Student: The target is the bacterial glutaconyl-CoA decarboxylase subunit gamma: MSMEITAPMPGKIAGITVSVGNQVKEEDEVIIMDAMKMEISVYAPGAGTVKEIKVKVGDSVNEGQVLAILE

The starting binder is a nanobody, numbered sequentially along its chain: EVQLVESGGGLVQPGGSLRLSCAASRFTLSDYYNYWVRQAPGKGLEWVSEISKDGSTRKYPDSVKGRFTISRDNAKNTLYLQMNSLRPEDTAVYYCAAWDDSGGGGSDDDSSYRGQGTLVTVSS

Tutor: All structures and outcomes here are computational predictions, not measurements.

Student: What does E50Y+K59H+D101M do to the binder?

Tutor: Binder E50 sits near the like-charged target E63, with which binder K59 forms a salt bridge, and D101 grazes target P10. Predicted binding is weaker. No reliable pose emerges; losing the salt bridge may contribute.

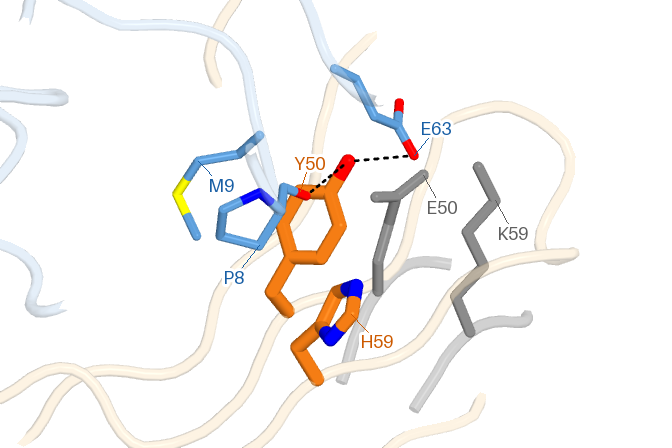
E50Y+K59H near target P8, M9 and E63, with old side chains gray, new ones orange and target residues blue. Only one of the repeated predictions is pictured each time, with dashes for its possible hydrogen bonds; only those that persist from model to model count as bonds in the text.

Student: What about Y35N+S107L?

Tutor: Y35 rests against target M9 and M36, while S107 has no lasting contact. The pair is predicted to be neutral, so the parent sequence stays. N35 keeps only target M36, and binder K43 gains contact with target Y43, perhaps compensating.

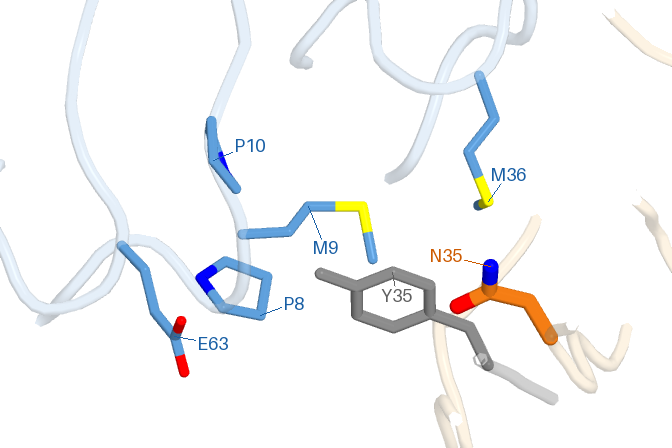
Y35N beside target P8, M9, P10, M36 and E63.

Student: And G106P+D109G+S112A?

Tutor: Of these residues in CDR3, the binder's third variable loop, only S112 steadily touches the target, at M36. Predicted binding is about the same, and nothing is kept. A112 preserves that contact and the others still make none, which probably explains it.

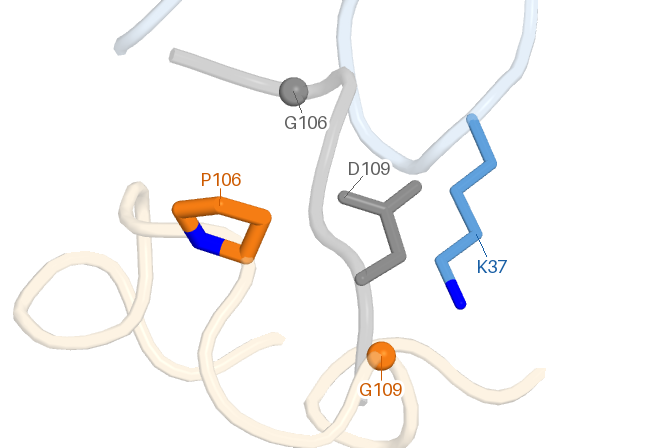
G106P+D109G near target K37, with the old binder overlaid on the new pose.

Student: How does E50D+S107G+S112A fare?

Tutor: E50, in CDR2, neighbors target E63, S107 has no steady partner, and S112 meets target M36. The modelled interaction gets stronger, making this the parent sequence. D50 brushes target P8, and A112 touches target M36 and K37. The shorter aspartate may ease charge repulsion, though no edit is isolated.

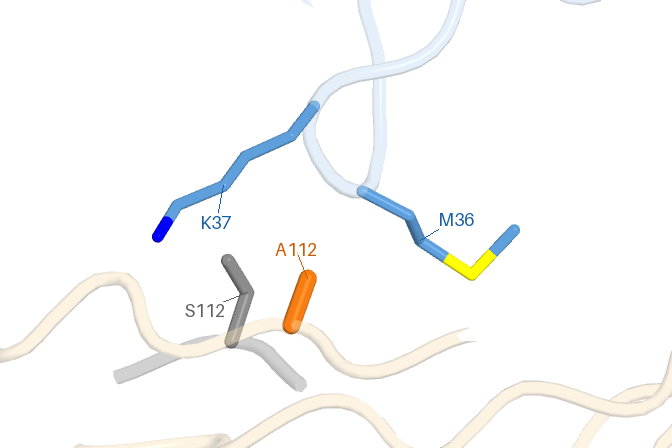
S112A beside target M36 and K37.

Student: What happens with Y35L+D110L?

Tutor: Y35, in CDR1, lies against target M9 and M36, and D110 skims target K37. Predicted binding is much weaker, with no dependable pose. Aromatic rings pack well against methionine, so leucine may fit less well, but the earlier design with asparagine suggests the ring is not essential.

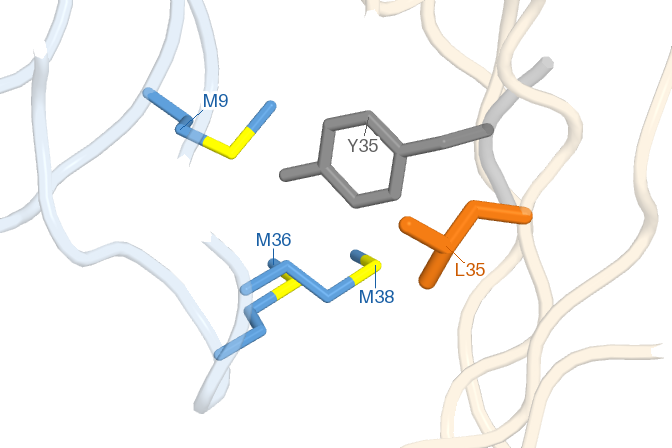
Y35L beside target M9, M36 and M38.

Student: And D50E+W99M+D110S?

Tutor: W99, in CDR3, covers target M9, P10, A35 and M36, while D50 and D110 lightly touch target P8 and K37, respectively. The combination is predicted to be deleterious. M99 retains only target P10 and M36, E50 again approaches target E63, and S110 has no stable contact. Binder V37 gains target M38, apparently too little to compensate.

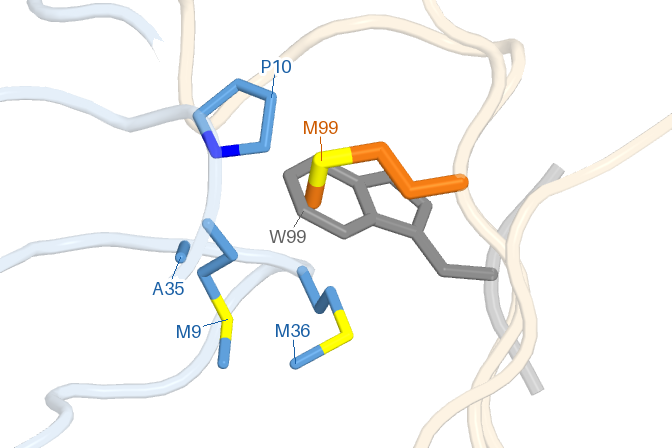
W99M among target M9, P10, A35 and M36.

Student: What does W99L do alone?

Tutor: It replaces the tryptophan spanning that same patch. The modelled interaction gets weaker. Leucine reaches only target M36, suggesting that the patch needs a broad ring as well as hydrophobicity.

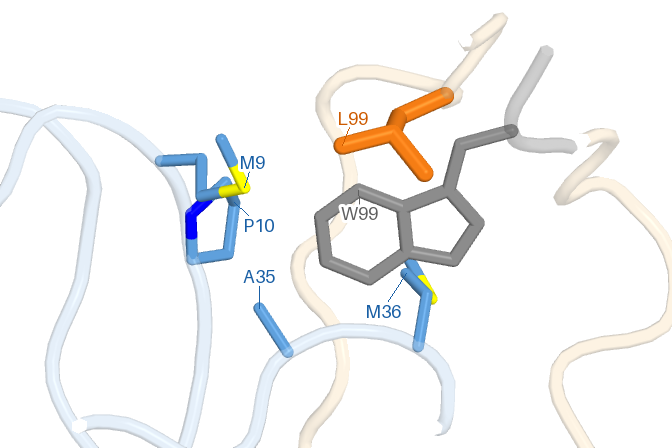
W99L among target M9, P10, A35 and M36.

Student: How about Y35K+A97Y?

Tutor: Both original residues touch target M36, and Y35 also meets target M9. These edits are predicted to be strongly deleterious. No trustworthy pose shows why, but a charge and a bulky ring could each disturb packing around the methionines.

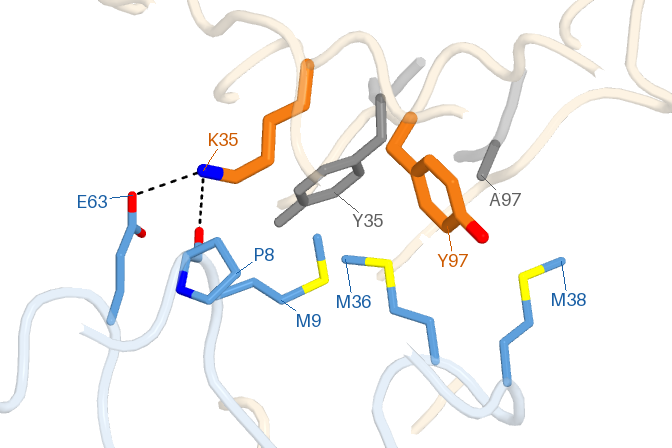
Y35K+A97Y near target P8, M9, M36, M38 and E63.

Student: And W99M+D101Y+D108S?

Tutor: W99 spans the patch around target P10, while neither aspartate has a steady contact in this parent sequence. Predicted binding is far weaker, and the pose is uncertain. Losing tryptophan probably contributes, though the other edits may add to it.

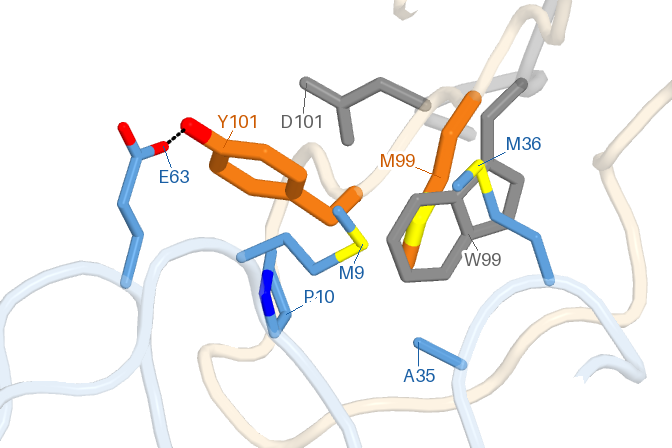
W99M+D101Y near target M9, P10, A35, M36 and E63.

Student: What comes of Y35E+W99M+A112R?

Tutor: Y35, W99 and A112 all help surround target M36. The modelled interaction gets much weaker, with no credible pose. Removing both rings and adding charges plausibly spoils that methionine's nonpolar surroundings.

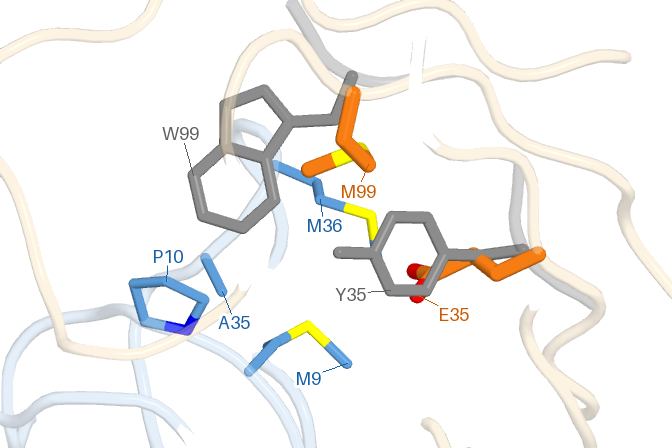
Y35E+W99M overlaid on the earlier design's pose, with target M9, P10, A35 and M36.

Student: What about D50L+A97L+A112K?

Tutor: D50 grazes target P8, both alanines touch target M36, and A112 also meets target K37. Predicted binding is again much weaker. The new contacts are unresolved, but larger side chains may crowd target M36, and the added lysine may repel target K37.

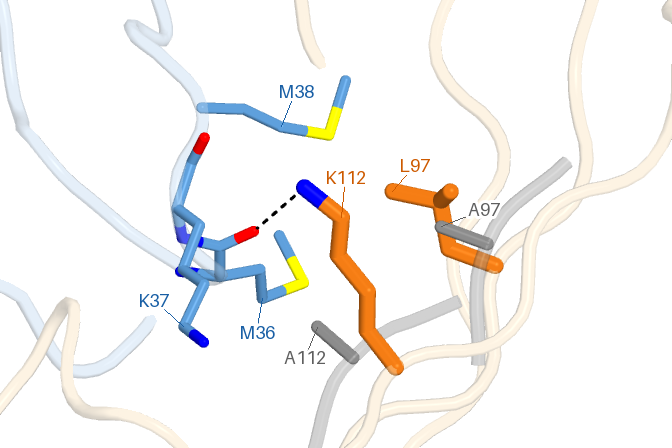
A97L+A112K beside target M36, K37 and M38.

Student: And Y35L+D50L?

Tutor: Y35 contacts target M9 and M36, and D50 just reaches target P8. This pair is predicted to be highly deleterious. Without a reliable pose, contacts cannot explain the loss.

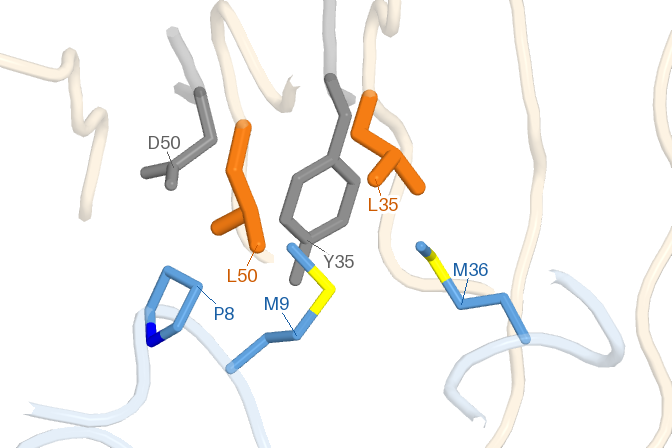
Y35L+D50L near target P8, M9 and M36.

Student: What does D50L do by itself?

Tutor: The aspartate has only that light touch on target P8. Predicted binding is weaker, though less severely, implying that Y35L adds harm in the pair. L50 still brushes target P8, but binder W99 loses target M9 and A35, so leucine may disturb packing indirectly. Simply removing the negative charge does not help.

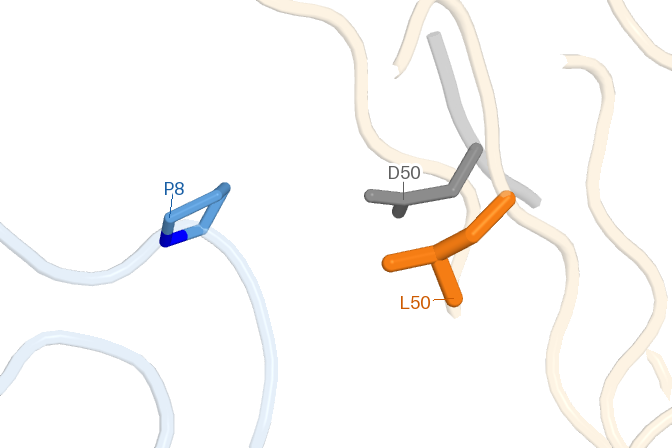
D50L beside target P8.

Student: How does A97V fare?

Tutor: A97, at the base of CDR3, touches target M36. The edit is predicted to be beneficial and joins the parent sequence. V97 reaches both target M36 and M38, and binder D110 gains a backbone hydrogen bond to target K37, although W99 loses target A35. Valine's small branched side chain probably fills spare room beside the methionines.

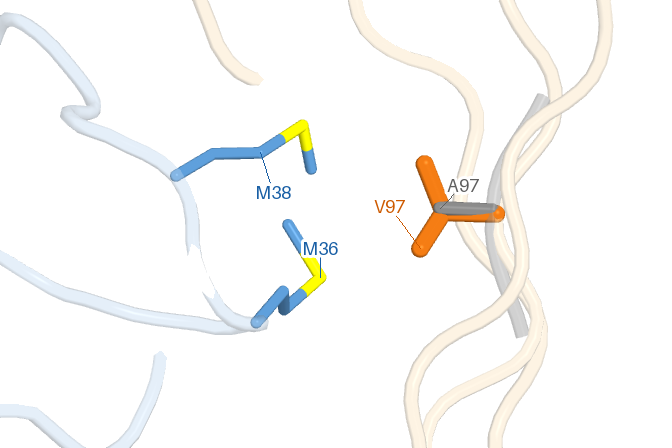
A97V beside target M36 and M38.

Student: And Y35W+V97M+D110L?

Tutor: Y35 meets target M9 and M36, V97 meets target M36 and M38, and D110 leans on and hydrogen-bonds to target K37. The modelled interaction gets far weaker. No clear pose results; the larger side chains may overfill the space around the methionines.

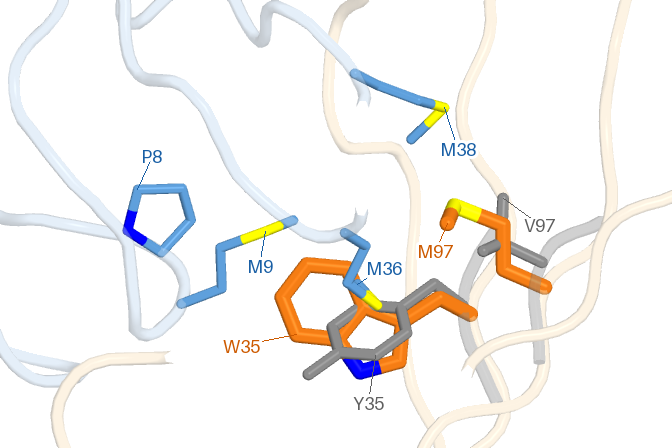
Y35W+V97M near target P8, M9, M36 and M38.

Student: What about D101R+S111D?

Tutor: In CDR3, D101 only skims target P10, and S111 has no lasting contact. Predicted binding is much stronger, and both edits are kept. R101 lies against target P10 and forms a salt bridge with target E63. D111 finds no steady partner, and binder K43 loses a hydrogen bond to the backbone of target E27. Arginine's long chain and positive tip plausibly suit a proline near an acid, though neither edit is tested alone.

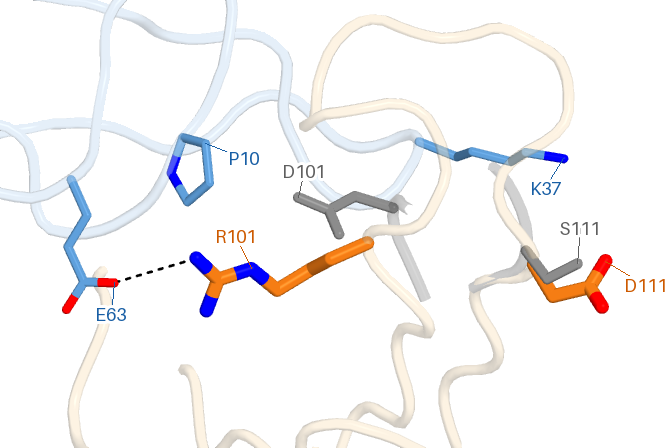
D101R+S111D near target P10, K37 and E63.

Student: Which design is best overall?

Tutor: That one, carrying E50D+A97V+D101R+S107G+S111D+S112A, with predicted binding far stronger than at the start: EVQLVESGGGLVQPGGSLRLSCAASRFTLSDYYNYWVRQAPGKGLEWVSDISKDGSTRKYPDSVKGRFTISRDNAKNTLYLQMNSLRPEDTAVYYCVAWDRSGGGGGDDDDAYRGQGTLVTVSS

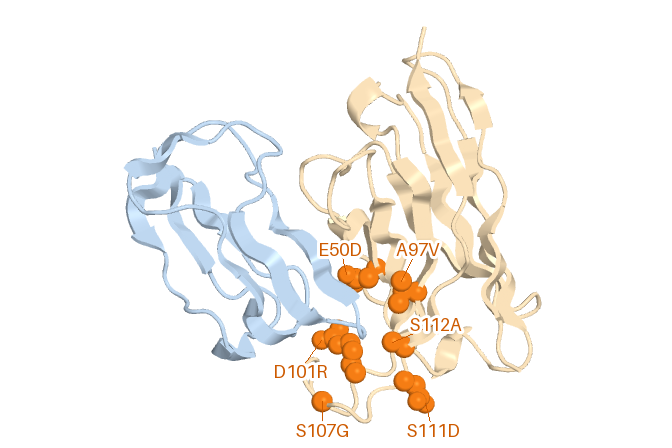
The final complex, with the target pale blue, the binder pale orange and side chains that differ from the start as orange spheres.

Student: So what does this target want from a binder?

Tutor: The predictions favor snug, largely nonpolar packing around target M9, P10, M36 and M38. The binder supplies it with a broad tryptophan at 99, a compact valine at 97, a small residue at 112 and tyrosine at 35, where asparagine also appears tolerated.

The best design also offers target E63 positive partners, binder K59 and R101, and keeps a short aspartate at 50, while binder D110 makes a backbone hydrogen bond to target K37.

The binder's unedited framework adds contacts too. L45 meets target M38 and I40 and pairs backbones with target S41, G44 hydrogen-bonds to target Y43, W47 covers target P8 and M9, and R114 rests on target M38.

The predictions disfavor leucine at binder positions 50 and 99, and probably 35. On the less certain evidence of combined edits, they also discourage methionine at 99, charges or tryptophan at 35, residues larger than valine at 97, leucine at 110, and long positive side chains at 112.